# A nanobody against a BrnT family toxin

A phenylalanine on one of the target's strands marks this site, which also takes in neighboring loops and a C-terminal helical stretch. The target is a BrnT family toxin from the Terrabacteria group, possibly one domain of it, and the binder is a 123-residue nanobody. Every structure and binding effect here is a model's estimate, not a measurement.

Target sequence: MDVHQVFNGPMIINSDDREYYGENRWIGTGFLGNTIVVVVFTEKYKDTIRIISARKANKHERKEFEQELAYRLG

Starting binder: QVQLVESGGGLAQAGGSLRLSCAASGRTLIIIGAAWFRQPPGKEREFVAAGFDDLYLYYYADSVKGRFTISRDNAKNTVYLQMNSLKPEDTAVYYCAAWKPDPGSPDDGKDYWGQGTQVTVSS

The predicted pose of the binder on its target:
Amino acid sequence: MDVHQVFNGPMIINSDDREYYGENRWIGTGFLGNTIVVVVFTEKYKDTIRIISARKANKHERKEFEQELAYRLG
Amino acid sequence: QVQLVESGGGLAQAGGSLRLSCAASGRTLIIIGAAWFRQPPGKEREFVAAGFDDLYLYYYADSVKGRFTISRDNAKNTVYLQMNSLKPEDTAVYYCAAWKPDPGSPDDGKDYWGQGTQVTVSS
């Protein structure tokens, strides 16, 4: 399963406020497989996306994602 | 221009079943994902179920897992929500939403949602 597939569906994306490196980092939550994942990624050079890390969302994060989708997609 | 239209709502008794439909009107959309939401009386809208990756993958809210099933017909323009073992807390207006496969135009997916269909489950 390719983690890049998370970008094929709806995502909730926020800036990663950690300061370093001269690049913007983002934290995205989205669907991957039959679950919800949290990915940290950056946009270096044009529209190239580089995934820095990915993990399964915990229960609280899943509920929060579900609520944000309901609020936003309406 | 494009509207999603929900149908199939109505009155059911606890333990009963209903099947909701969500169809696009106007022009045909290429859809790789769809979701159902609901708004119970006096409460905020909440997530119910989603199908994504051309509806090969599914995700359900814990409150409906095992009771509700999202699916699509072969035409890809109609998405269904089969609701079994209905409970009074399932009473809500149900909405569908859909998104396109083009990540360069995410705004199209945000604008595709319906006006809702009422589901009422009596005890």
């Amino acid at each position: 399963m390719d983690v890049h597939q998370v970008f094929n569906g709806p995502m909730i994306i926020n800036s990663d406020d950690r300061e370093y490196y001269g690049e913007n980092r983002w934290i995205g939550t989205g669907f991957l497989g039959n679950t919800i994942v949290v990915v940290v990624f950056t946009e270096k050079y044009k529209d190239t996306i580089r995934i820095i890390s990915a993990r399964k969302a915990n229960k609280h994060e899943r509920k929060e994602f579900e609520q944000e989708l309901a609020y936003r997609l309406g | 221009q494009v509207q999603l239209v929900e149908s199939g709502g109505g009155l059911a008794q606890a333990g009963g079943s209903l099947r909701l439909s969500c169809a696009a009107s106007g022009r045909t959309l290429i859809i790789i994902g769809a979701a159902w939401f609901r708004q119970p009386p006096g409460k905020e809208r909440e997530f119910v179920a989603a199908g994504f990756d051309d509806l090969y993958l599914y995700y359900y809210a814990d409150s409906v897992k095992g009771r509700f099933t999202i699916s699509r017909d072969n035409a890809k323009n109609t998405v269904y929500l089969q609701m079994n073992s209905l409970k009074p807390e399932d009473t809500a207006v149900y909405y569908c939403a859909a998104w396109k496969p083009d990540p360069g135009s995410p705004d199209d997916g945000k604008d595709y949602w319906g006006q809702g269909t009422q589901v009422t489950v009596s005890s």

Numbering is sequential along each chain, with no antibody scheme. Mutations are always in the binder, and each mutant is compared with the template, the best design so far.

## CDR3 and the C-terminal helix

D111->Y is predicted to strengthen binding. The CDR3 aspartate has no steady target contact, whereas tyrosine rests against target L73. Covering that leucine with a ring plausibly outweighs the lost contact between binder I32 and target N8. This mutant becomes the template.

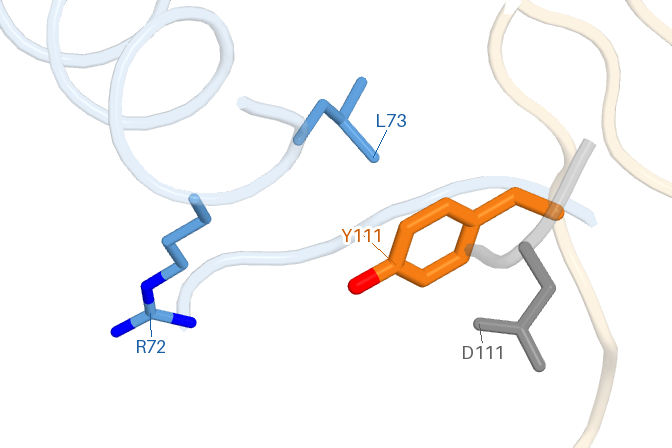
D111->Y near target R72 and L73, with the old binder laid onto the new pose, the old side chain gray, the new one orange and target residues blue. Dashes in these pictures mark polar contacts in a single prediction; the text follows the consensus of the predictions, so the two can differ.

## CDR2 and the surface around target F31

Per the model, binding moves downward after F52->S + L57->S. F52 covers target G9, P10 and F31, while serine keeps no steady contact. S57 hydrogen-bonds to the backbone of target G33 but gives up the leucine's contact with M1. Lost nonpolar surface is the likely cost, though the two mutations cannot be separated.

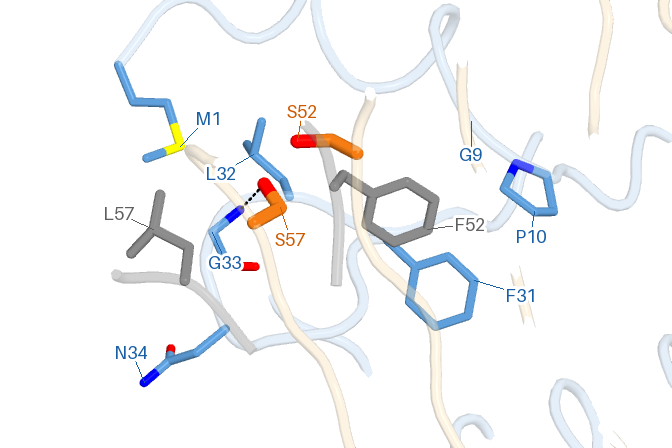
F52->S + L57->S with target M1, G9, P10, F31 and G33.

Y59->P presumably makes the binder far inferior to the template. The CDR2 tyrosine lies against target F31, N34, T35, I36, R62 and E66, hydrogen-bonding to the last two. Proline removes both ring and hydroxyl and constrains the backbone, and the model cannot place the mutant confidently.

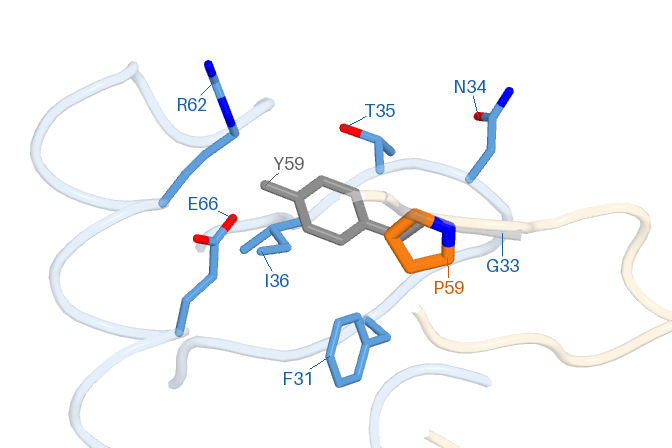
Y59->P laid onto the earlier design's pose, near target F31, I36, R62 and E66.

For Y59->F, the predicted binding call is much weakened. Phenylalanine keeps the ring, yet no reliable pose emerges. Only the hydroxyl is missing, which suggests that its hydrogen bonds to target R62 and E66 help anchor the binder.

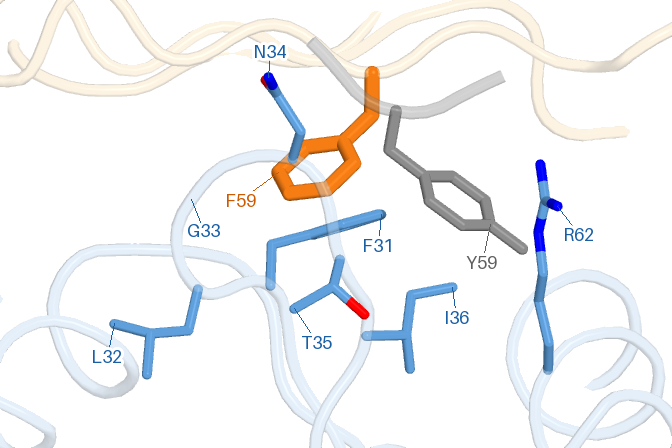
Y59->F beside target F31, T35, I36 and R62.

What Y59->Q does to modelled binding is weaken it greatly. Glutamine can form hydrogen bonds, but it is shorter and lacks a flat face for target F31 and I36. The pose is again uncertain, so polarity alone seems insufficient.

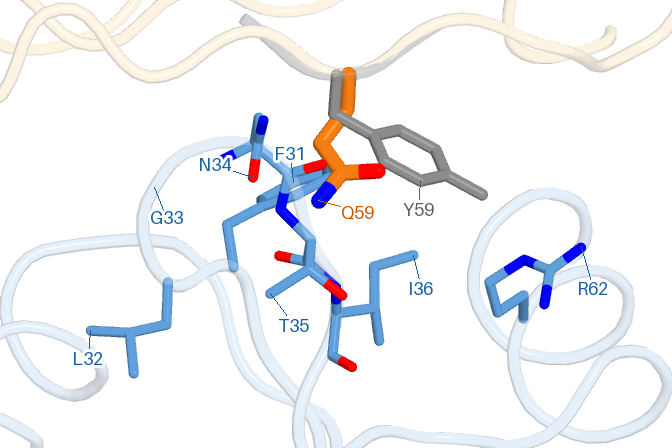
Y59->Q laid onto the earlier design's pose, near target F31, I36 and R62.

After Y58->W + Y59->E, computed binding falls far below the template's. Y58 only grazes target N34, while glutamate at 59 would trade the ring for a negative charge near target E66. With no dependable pose, the tryptophan's share is unknown, but losing Y59 could suffice.

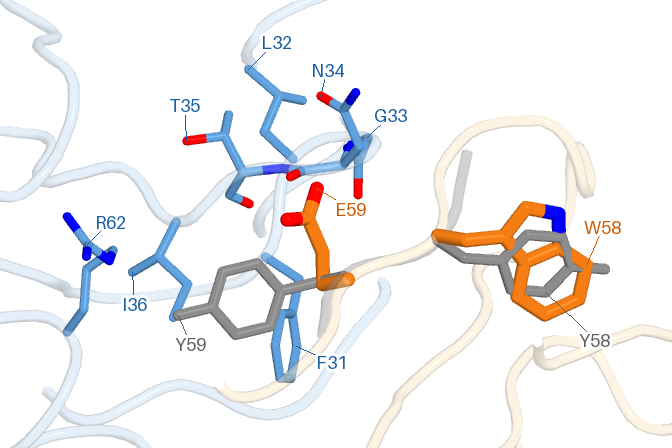
Y58->W + Y59->E laid onto the earlier design's pose, near target F31, N34 and R62.

F52->W presumably leaves the binder on par with the template. The larger ring keeps target F31 but lets go of G9 and P10. Binder Y58 gains a backbone hydrogen bond to target N34, while L57 loses target M1 and Y59 loses target T35. These changes may roughly cancel, and the template stays.

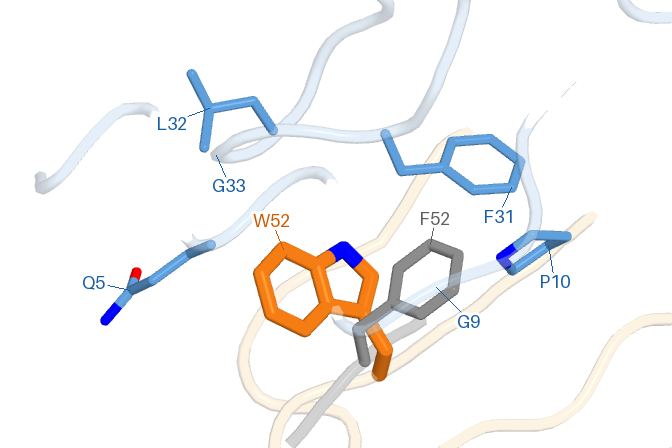
F52->W with target G9, P10 and F31.

The model's call on D53->L is much weaker binding. This CDR2 aspartate merely brushes target N8, yet the leucine mutant has no trustworthy pose. The contacts do not explain the loss.

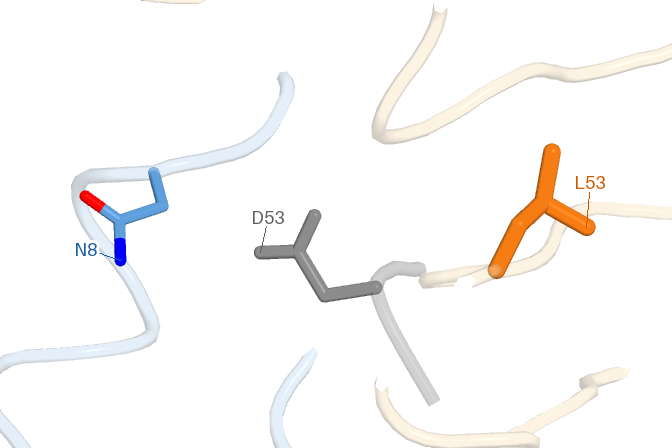
D53->L beside target N8.

F52->Y is expected to strengthen binding. The ring stays on target F31 and trades G9 and P10 for G33, where a new hydrogen bond to the backbone may account for the gain. Binder I32 regains target N8, while L57 loses target M1. Y52 enters the template.

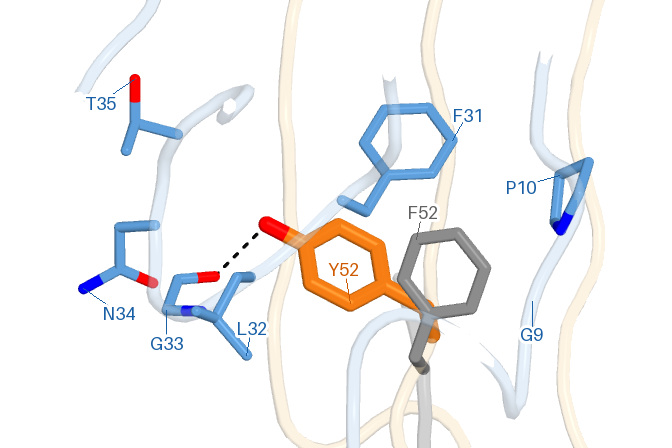
F52->Y with target G9, P10, F31 and G33.

Per the model, Y52->F + L57->F moves binding upward. Position 52 gives up its hydrogen bond and now touches target F31, L32 and N34. F57 spans target M1, G33 and N34, where leucine reaches only G33, and binder Y58 gains a backbone hydrogen bond to N34. Since F52 with L57 ranks below the Y52 template, the broader ring at 57 probably supplies the gain. Both mutations carry forward.

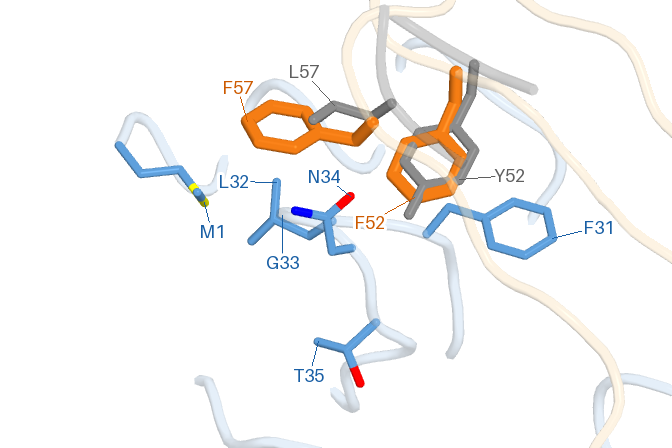
Y52->F + L57->F with target M1, F31, L32, G33 and N34.

## CDR3 and the surface around target P10

W99->F presumably makes a far poorer binder than the template. The CDR3 tryptophan lies over target G9 and P10 and hydrogen-bonds to the N8 backbone. Phenylalanine, smaller and without a ring NH, keeps only P10. A new salt bridge from binder D62 to target R62 apparently cannot compensate.

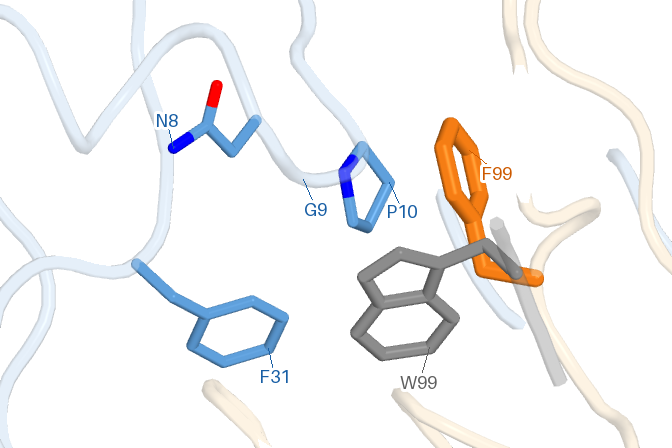
W99->F with target N8, G9, P10 and F31.

For D107->P, the predicted call is improved binding. The aspartate has no lasting contact, whereas proline sits against target R72. Binder P103 also settles on target G9 and P10, and S105 hydrogen-bonds to the target's M11 backbone. Proline may stiffen CDR3 in a shape that fits here, and it joins the template.

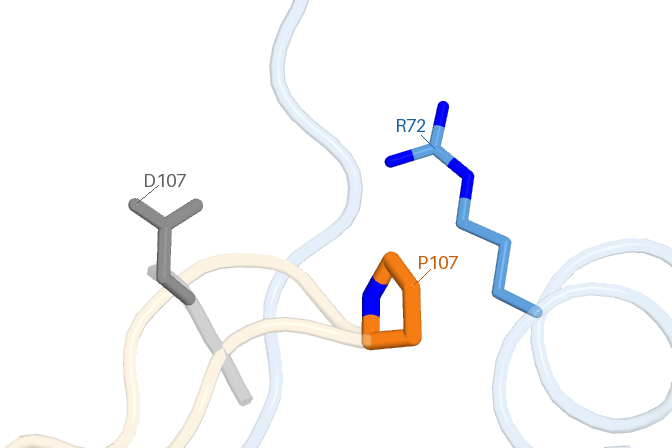
D107->P near target R72, with the old binder laid onto the new pose.

F57->S + W99->F weakens binding in the model. Serine keeps target G33 and N34 but loses M1, while F99 touches target N8, G9 and P10. The pose shifts, and framework R45 loses its hydrogen bond to target G74. Both side chains shrink, and either could contribute.

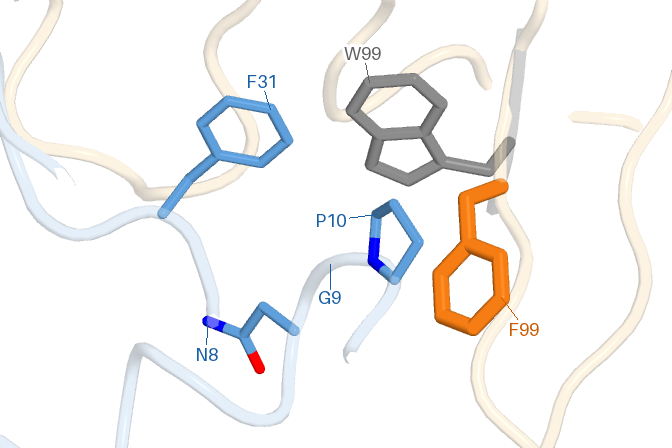
The W99->F part of the mutant, with target N8, G9, P10 and F31.

With G33->M + G109->W, predicted binding goes down. Neither binder glycine has a steady contact. The CDR1 methionine reaches target N8 and G9, and the CDR3 tryptophan covers target F7, G9, P10, M11 and I13, hydrogen-bonding to the G9 backbone. However, the binder shifts, pulling framework R45 off target G74 and F47 off target L69. The added bulk seems to displace an existing fit.

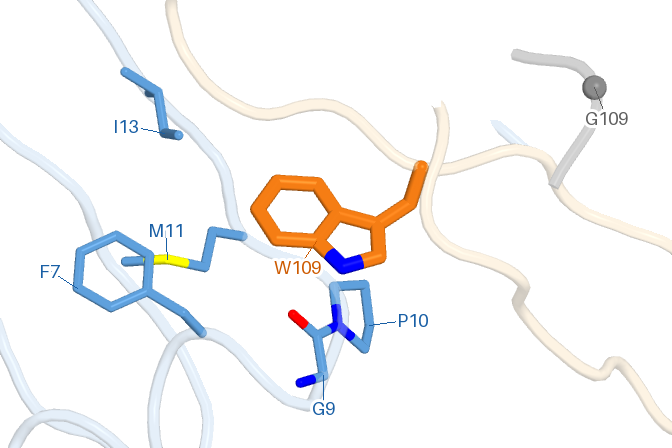
G109->W near target F7, G9, P10, M11 and I13, with the old binder laid onto the new pose.

W99->F + P103->R presumably leaves the binder far behind the template. F99 retains target G9 and P10, but arginine only skims target N8 and D47, where proline lies against N8, G9 and P10. The pose moves, again costing the contacts of binder R45 with target G74 and F47 with target L69. Since W99->F alone fares badly on an earlier template, the arginine's share is unclear.

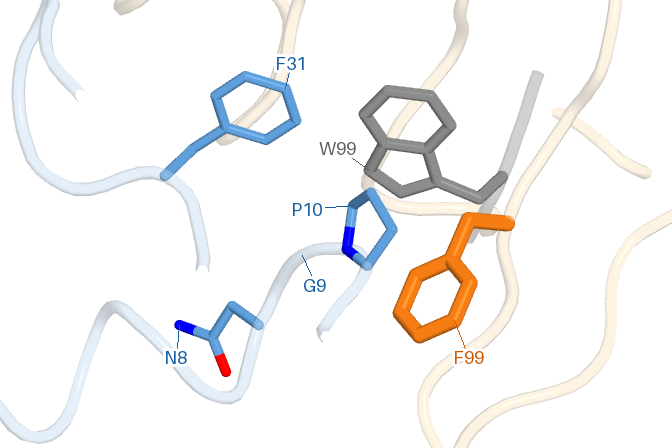
The W99->F part of the mutant, with target N8, G9, P10 and F31.

## The helical face from target R62 to L73

On this template, the predicted call for Y59->F is again much weaker binding. This time the ring keeps its contacts with target F31, T35, I36, R62 and E66, but the hydrogen bond to E66 is gone. Binder R45 also loses its bond to target G74. The result supports the hydroxyl's role as an anchor.

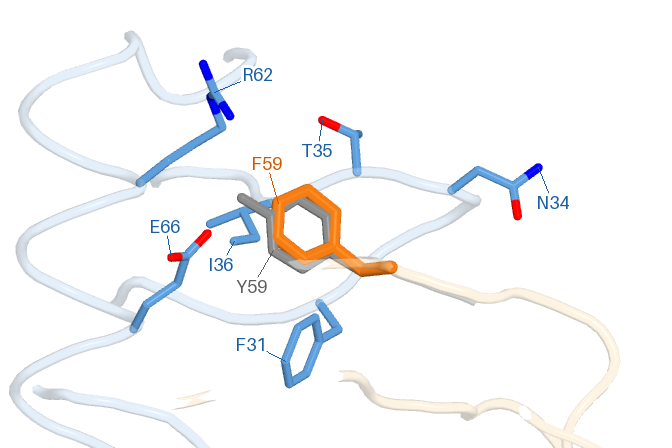
Y59->F with target F31, T35, I36, R62 and E66.

P106->I + G109->W is predicted to weaken binding sharply. P106 nestles among target P10, I12, R72 and L73, with a backbone hydrogen bond to R72, whereas isoleucine hardly reaches target I49. W109 gains target N8, G9 and P10, with a hydrogen bond to the G9 backbone, but the pose shifts. Losing the proline's fit and adding bulk may both hurt.

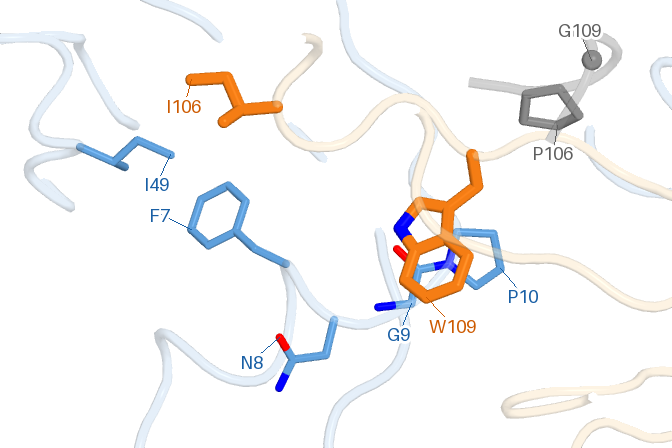
P106->I + G109->W near target F7, N8, G9, P10 and I49, with the old binder laid onto the new pose.

## What this target wants

The best design combines L57->F, D107->P and D111->Y. It has a confidently modelled interface and is predicted to bind far better than the start.

Final binder: QVQLVESGGGLAQAGGSLRLSCAASGRTLIIIGAAWFRQPPGKEREFVAAGFDDLYFYYYADSVKGRFTISRDNAKNTVYLQMNSLKPEDTAVYYCAAWKPDPGSPPDGKYYWGQGTQVTVSS

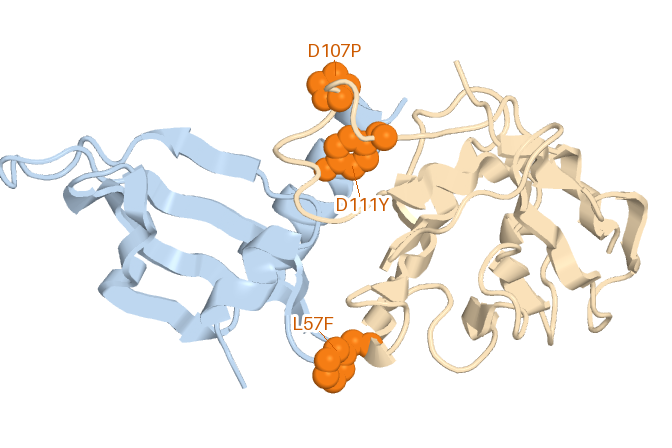
The final complex, with the target pale blue, the binder pale orange and side chains that differ from the start as orange spheres.

The predictions favor aromatic side chains in CDR2. Position 59 calls for tyrosine, with its ring against target F31 and I36 and its hydroxyl on E66. Position 52 accepts several aromatics against target F31, and phenylalanine at 57 covers target M1, G33 and N34.

In CDR3, they favor tryptophan at 99 over target G9 and P10, tyrosine at 111 against target L73, and proline at 107 against target R72. Binder P103 and P106 look worth keeping, though neither is changed alone. So do the unmutated framework contacts: F37 and F47 on the target's helix, and R45 on its terminal G74.

The predictions argue against replacing Y59, shrinking W99, putting leucine at 53 or pairing serines at 52 and 57. Extra bulk also needs caution, since both mutants carrying W109 gain local contacts yet shift the pose and are predicted to bind worse.